Engineer: The target is large ribosomal subunit protein uL18 from Candidatus Pacearchaeota: MINVPKRRRREGKTDYKHRKRMLKGEKARVLFKKTNKRIIGQYVISKESQDYVIITANSGELLAMGWPKEWEGSLKSLPAAYLTGLLLGKKIKDNDKTNNEGVLDLGLYRNVKKSRIYAYAKGIIDAGIKMPVNEKMFPDKERIEGMHMKKDVKEVIEKITKKLGAKK

The starting nanobody, numbered sequentially along its chain, is: DVQLVESGGGLVQAGGSLRLSCAASGFTFRDYSMYWGRQAPGKGREWVSGILRKIGFTYYADSVKGRFTISRDNAKNTLYLQMNNLKPEDTALYYCARDGRGTPDGLYWGQGTQVTVSS

Modelled complex:
């Protein structure tokens, strides 16, 4: 029989409450969202069964960092996902309450190797965030850098990557 | 209630300057990254500038770099945009925003302040 003699619902003295407090040190969740035109990364903490988004990165922000306006249709591409992840990671590091850590939460997205979600995750990790992800899931460096795209795309990606201070 | 109220817009001749303010309330201002966006007539909203919690990291759209300066005063819960050497192309409704839940883009946006730059 599970031990319940010290249980006091109102006072929160159960072993379940103590375990929940210990688990409260768990990393915040990192979400990936895709709209018609954008990728949105979110850093979320949960309190009392409510989600609180405390940090957001939107791939539209890349337009203010050197992503050309004429390529706005590509703000859901693998390189854009990677750079959005870098941007989110930079914002996470700027916030001293995050401990520079998080857990990737796929939500309802399918777990697909080499996908935009994993380009995004790679960007967050390259920004220096502790986030456990299997390295096999990341897209190849060539795809992240847009090697199949026009040559000036690679230069744009490198410029924005430098601005965000990525670390390998 | 989160509130972001922009002010300081107006009509100004090309080459002139304006300083926009965004008064923030209903949240701990110093804990959030803040942003300026703008929307010209007939166009979509575009990012202008962002400032993280650390004052040393800011970014600017190429079209305004060198002319606009984003800053914040955490004691006054106020975000600023100093706009110098204004051009007719800068004519737009200017919005401030903060991180977090709000709209589909993941931000809370203010109602905006109009900036009109004449030739």
């Amino acid at each position: 029989m599970i031990n319940v003699p010290k249980r006091r619902r109102r006072e929160g003295k159960t072993d379940y409450k103590h375990r929940k407090r210990m688990l409260k040190g768990e990393k915040a969740r990192v979400l990936f969202k895709k709209t018609n035109k954008r990728i949105i990364g979110q850093y979320v903490i949960s309190k009392e069964s409510q989600d609180y988004v405390i940090i957001t990165a939107n791939s539209g922000e890349l337009l203010a960092m050197g992503w050309p306006k004429e390529w706005e249709g590509s703000l859901k591409s693998l390189p854009a996902a990677y750079l959005t992840g870098l941007l989110l990671g930079k914002k996470i590091k700027d916030n001293d309450k995050t401990n520079n850590e998080g857990v990737l939460d796929l939500g309802l997205y399918r777990n697909v190797k080499k996908s935009r979600i994993y380009a995004y995750a790679k960007g967050i990790i390259d920004a220096g965030i502790k986030m456990p992800v299997n390295e096999k899931m990341f897209p190849d460096k060539e795809r992240i850098e847009g090697m199949h795209m026009k040559k000036d795309v690679k230069e744009v990606i490198e410029k924005i990557t430098k601005k965000l201070g990525a670390k390998k | 209630d989160v509130q972001l109220v922009e002010s300081g817009g107006g009509l100004v001749q090309a080459g002139g300057s304006l300083r926009l303010s965004c008064a923030a309330s209903g949240f701990t201002f110093r804990d959030y990254s803040m942003y300026w966006g703008r929307q010209a007539p007939g166009k979509g909203r575009e990012w202008v500038s962002g400032i993280l919690r650390k004052i040393g990291f800011t970014y600017y759209a190429d079209s305004v770099k060198g002319r606009f300066t984003i800053s914040r005063d955490n004691a006054k819960n106020t975000l600023y945009l100093q706009m110098n050497n204004l051009k007719p192309e800068d004519t737009a409704l200017y919005y401030c925003a903060r991180d977090g839940r709000g709209t589909p883009d993941g931000l809370y946006w203010g109602q905006g302040t109009q900036v009109t730059v004449s030739s």

Analyst: All structures and binding effects here are computed, and none is measured.

Engineer: What does L52→G in the binder's CDR2 do?

Analyst: Predicted affinity falls sharply. L52 rests against target K91 and D94, and with glycine no reliable binding mode emerges. Removing the side chain probably leaves a gap at the interface.

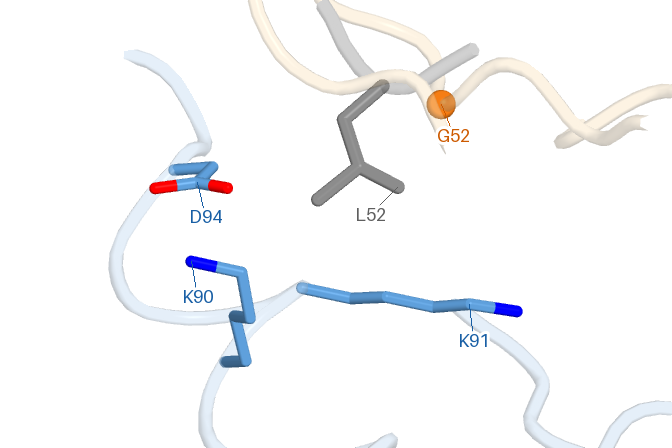
L52→G beside target K90, K91 and D94, with the old side chain gray, the new one orange and target residues blue. In every panel, a dashed line is a polar contact in that particular model; the description keeps to bonds found in a majority of the models.

Engineer: What about R53→S + K54→T, in the same loop?

Analyst: The pair is predicted to destabilize the complex greatly. Both original residues make backbone hydrogen bonds to target D94, and R53 also touches target N95 and forms a salt bridge with D96. The candidate cannot be placed confidently, and neither mutation can be blamed alone.

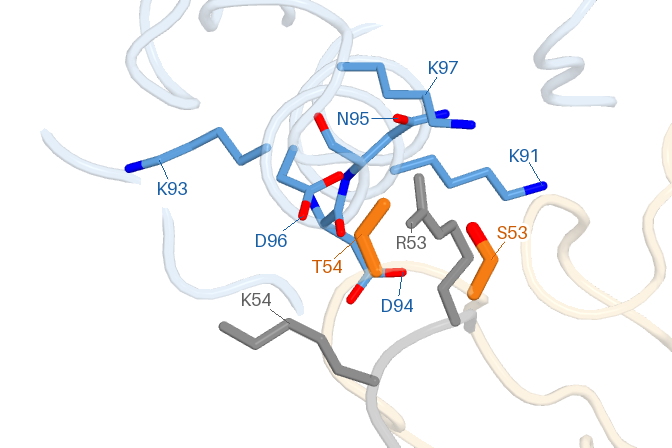
R53→S + K54→T overlaid on the earlier pose, near target D94, N95 and D96.

Engineer: And D105→G in CDR3?

Analyst: Predicted affinity falls steeply. D105 only grazes target I40, T56 and N58, yet the candidate has no dependable pose. The contacts do not explain this, though glycine may loosen the loop.

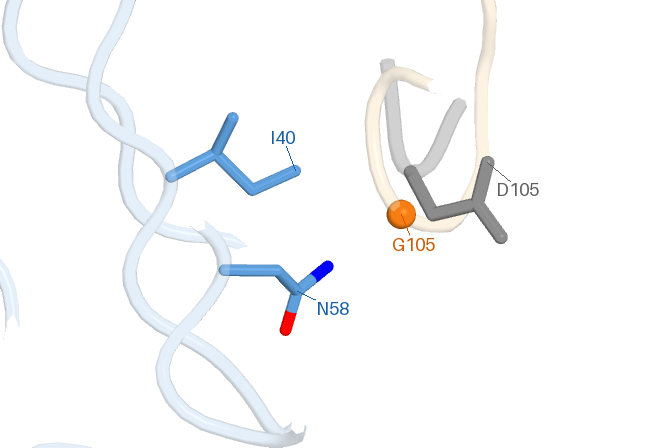
D105→G with target I40 and N58.

Engineer: How does Y59→N in CDR2 fare?

Analyst: It is predicted to destabilize the complex severely. Y59 hydrogen-bonds to target E61 and lies against A64 and M65, all helical residues. Asparagine is polar but probably too short to do both jobs, and no convincing pose remains.

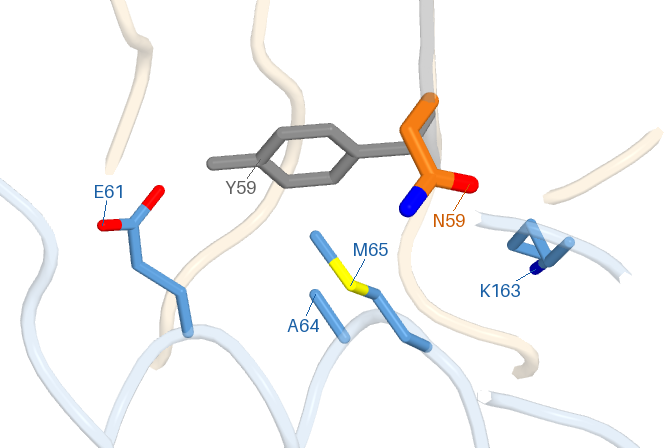
Y59→N overlaid on the earlier pose, with target E61, A64, M65 and K163.

Engineer: What happens with I55→S, also in CDR2?

Analyst: Predicted affinity rises, making this the running best. The binder's I55 has no lasting contact, whereas serine hydrogen-bonds to target D94 through both backbone and side chain. A small hydroxyl plausibly suits that carboxylate better than a branched hydrocarbon does. Binder F57 also gains contact with target K163.

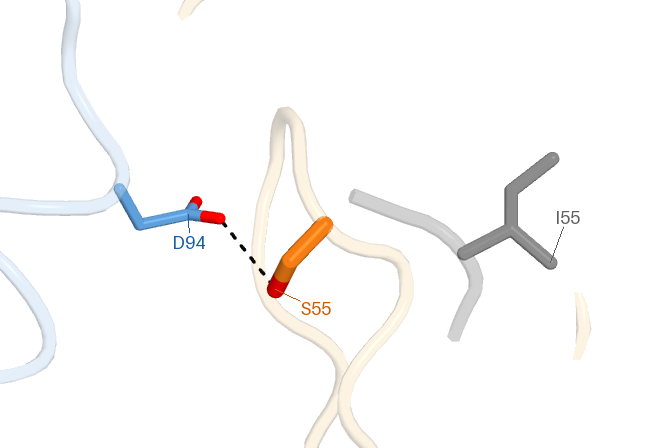
I55→S beside target D94, with the old binder overlaid on the new pose.

Engineer: With S55 carried forward, what does Y59→A do?

Analyst: Predicted affinity falls a long way, and the binder's placement becomes uncertain. A methyl group cannot hydrogen-bond to target E61, and presumably covers little of A64 and M65.

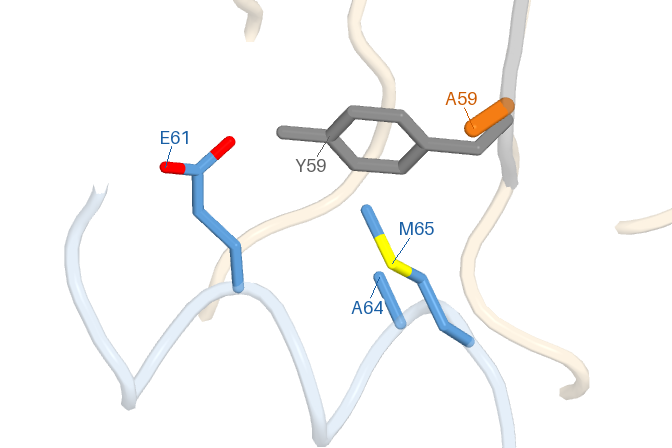
Y59→A overlaid on the earlier pose, with target E61, A64 and M65.

Engineer: How about G100→A + P104→L in CDR3?

Analyst: Together they are predicted to destabilize the complex. G100 brushes target V53 and T56, while alanine sits against V53 and I54. Binder position 104 trades faint contact with target T35 and I40 for faint contact with V53, and binder D99 gains a hydrogen bond to the backbone of target T56. These gains do not explain the loss; replacing glycine and proline may disturb the loop's preferred shape.

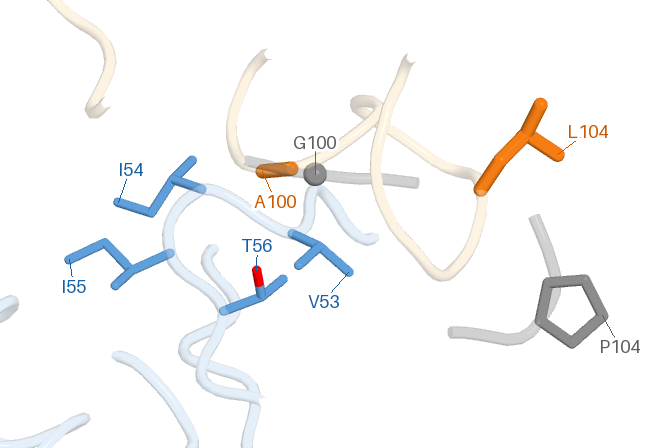
G100→A + P104→L with target V53, I54, I55 and T56.

Engineer: What does Y59→W give?

Analyst: A large fall in predicted affinity. Tryptophan still meets target M65, but loses tyrosine's contacts with E61 and A64, including the hydrogen bond. An aromatic ring alone appears insufficient here.

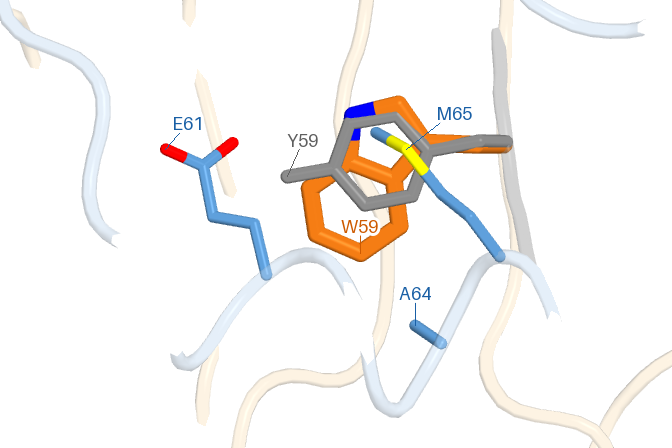
Y59→W with target E61, A64 and M65.

Engineer: And G106→Q in CDR3?

Analyst: Predicted affinity falls. Glycine makes a backbone hydrogen bond to T56 on a target strand, while glutamine holds no steady contact. A side chain may hinder that close approach. Binder K54 gains contact with target D96, evidently without compensating.

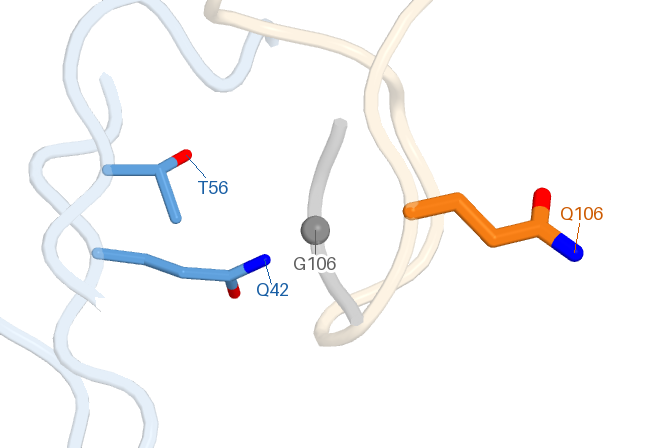
G106→Q with target Q42 and T56.

Engineer: What comes of D99→M + G106→T, both in CDR3?

Analyst: This candidate is predicted to destabilize the complex strongly. In the running best, D99 leans on target I55 and G106 bonds to target T56; with both replaced, no trustworthy pose appears. Losing glycine may again matter, but its share cannot be separated from methionine's.

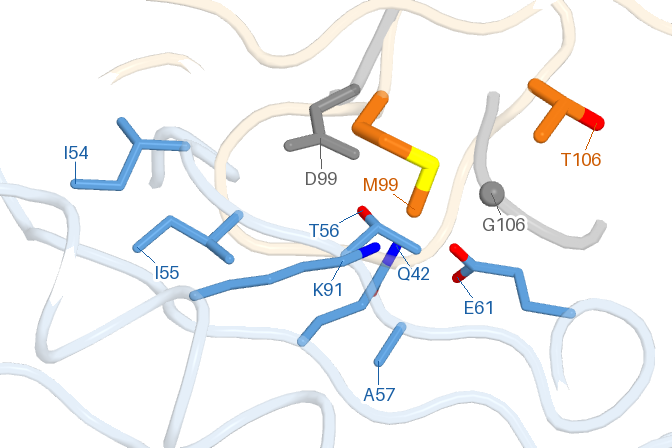
D99→M + G106→T overlaid on the earlier pose, near target residues including I55, T56 and K91.

Engineer: How does Y59→M compare?

Analyst: Predicted affinity falls sharply, with no well-defined binding mode. Methionine could in principle suit target A64 and M65, but it lacks the flat ring and the hydroxyl that bonds to target E61.

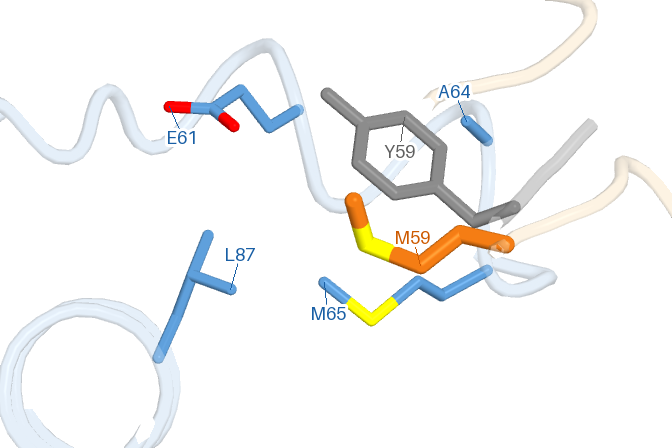
Y59→M with target E61, A64, M65 and L87.

Engineer: And Y59→V?

Analyst: It is predicted to destabilize the complex greatly, leaving the pose unresolved. Short, branched valine probably cannot span the target helix as tyrosine does, and its side chain offers target E61 no hydrogen bond.

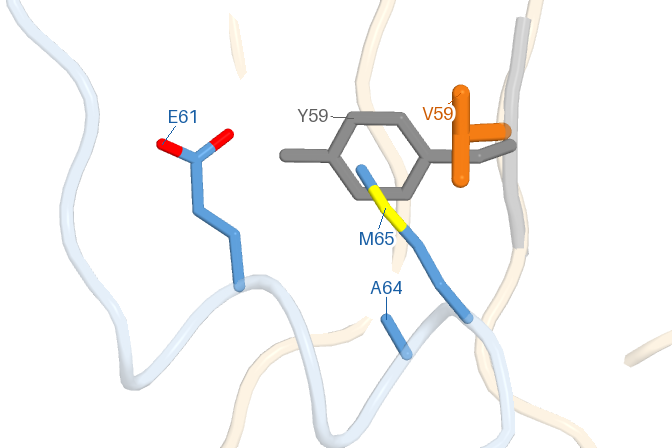
Y59→V overlaid on the earlier pose, with target E61, A64 and M65.

Engineer: What about R53→P + G102→D, in CDR2 and CDR3?

Analyst: Predicted affinity rises, and both join S55 in the running best. Proline gives up arginine's bonds to target D94, N95 and D96, and only skims D94. Where G102 has no stable contact, aspartate forms a salt bridge with target K33, hydrogen-bonds to Q42 and touches V53. Binder D99 and G100 also gain hydrogen bonds to target T56. Proline may stiffen CDR2, but this candidate alone cannot say which mutation helps.

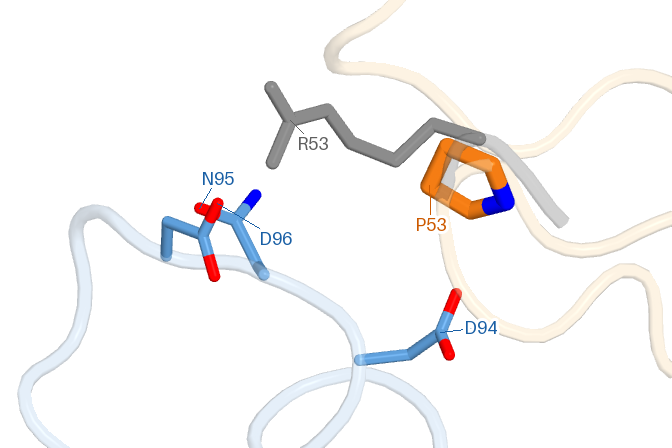
R53→P with target D94, N95 and D96.

Engineer: From there, what does K54→G + R101→Y do in those same loops?

Analyst: Predicted affinity falls steeply. K54 makes a backbone hydrogen bond to target D94 and a salt bridge with D96; glycine keeps neither. R101 only grazes target Q42, V53 and T56, and tyrosine just V53. Binder S55 also loses its backbone bond to target D94, Y59 its packing against target E61, and D102 its bond to target Q42. Binder D31 gains packing against target K97, and D99 a salt bridge with target K91. Losing lysine beside an acidic patch is a plausible cause, though not an isolated one.

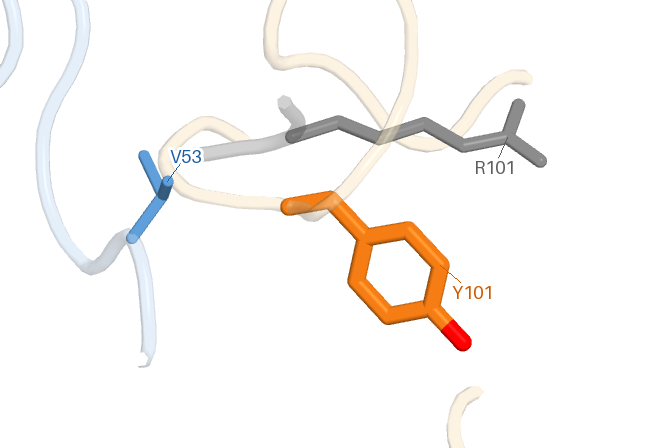
R101→Y with target V53.

Engineer: How does S55→L fare?

Analyst: It is predicted to destabilize the complex severely. Serine's hydrogen bonds to target D94 vanish, and leucine, like the original isoleucine, finds no lasting partner. That supports a preference for a small polar residue here.

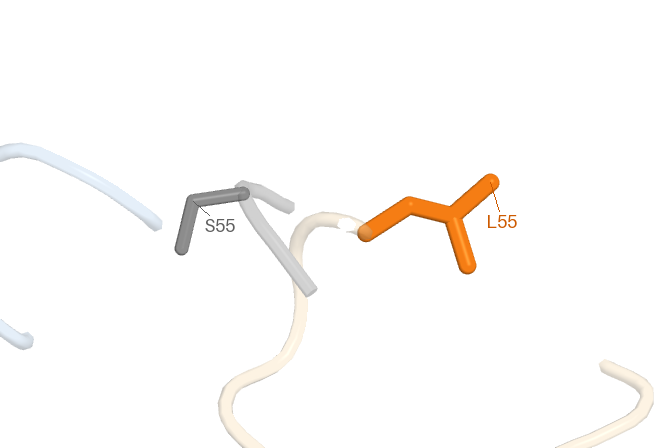
S55→L with the old binder overlaid on the new pose and no target residue near enough to draw.

Engineer: And D102→G?

Analyst: Predicted affinity is essentially unchanged, so the running best keeps D102. Glycine loses the contacts with target K33, Q42 and V53, and binder D99 loses a hydrogen bond to target T56. Those interactions apparently add little, perhaps because polar groups must shed water to pair. This points to R53→P as the main source of the earlier gain.

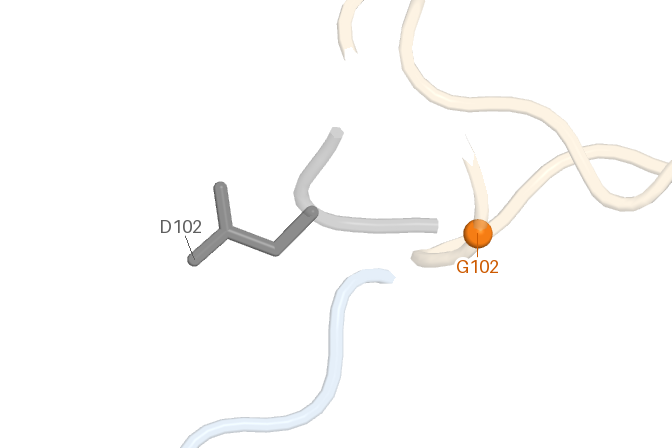
D102→G with the old binder overlaid on the new pose and no target residue near enough to draw.

Engineer: Which design is best overall?

Analyst: The one carrying R53→P + I55→S + G102→D. Its predicted affinity is far above the start's, and its interface is modelled with confidence: DVQLVESGGGLVQAGGSLRLSCAASGFTFRDYSMYWGRQAPGKGREWVSGILPKSGFTYYADSVKGRFTISRDNAKNTLYLQMNNLKPEDTALYYCARDGRDTPDGLYWGQGTQVTVSS

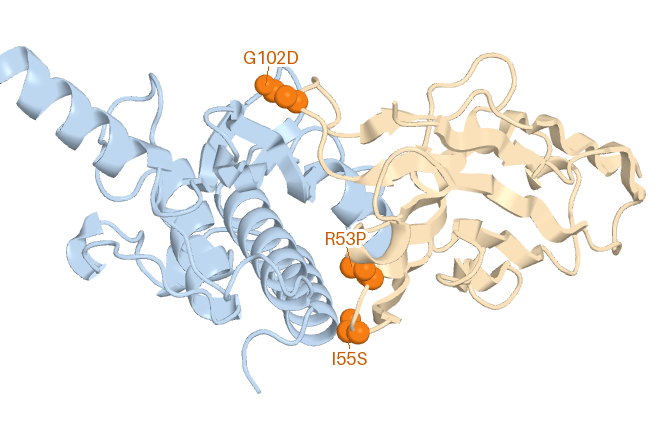
The whole final complex, target pale blue and binder pale orange, with side chains that differ from the start as orange spheres.

Engineer: What does this target want from a binder?

Analyst: The predictions favor a CDR2 with leucine at 52 against target K90, K91 and D94, proline at 53, and a small hydrogen-bond donor at 55 facing target D94. Lysine at 54 probably helps beside target D96, though it changes only in paired mutations. At 59 they favor tyrosine, which bonds to target E61 while covering A64 and M65, over every replacement tried.

In CDR3, they favor keeping D105 and a glycine at 106 next to target T56, with weaker evidence for D99, G100 and P104. The salt bridge from 102 looks optional. They disfavor stripping the side chain from 52 or 105, putting bulky hydrophobic residues at 55, and enlarging 106. Extra contacts alone do not guarantee higher predicted affinity.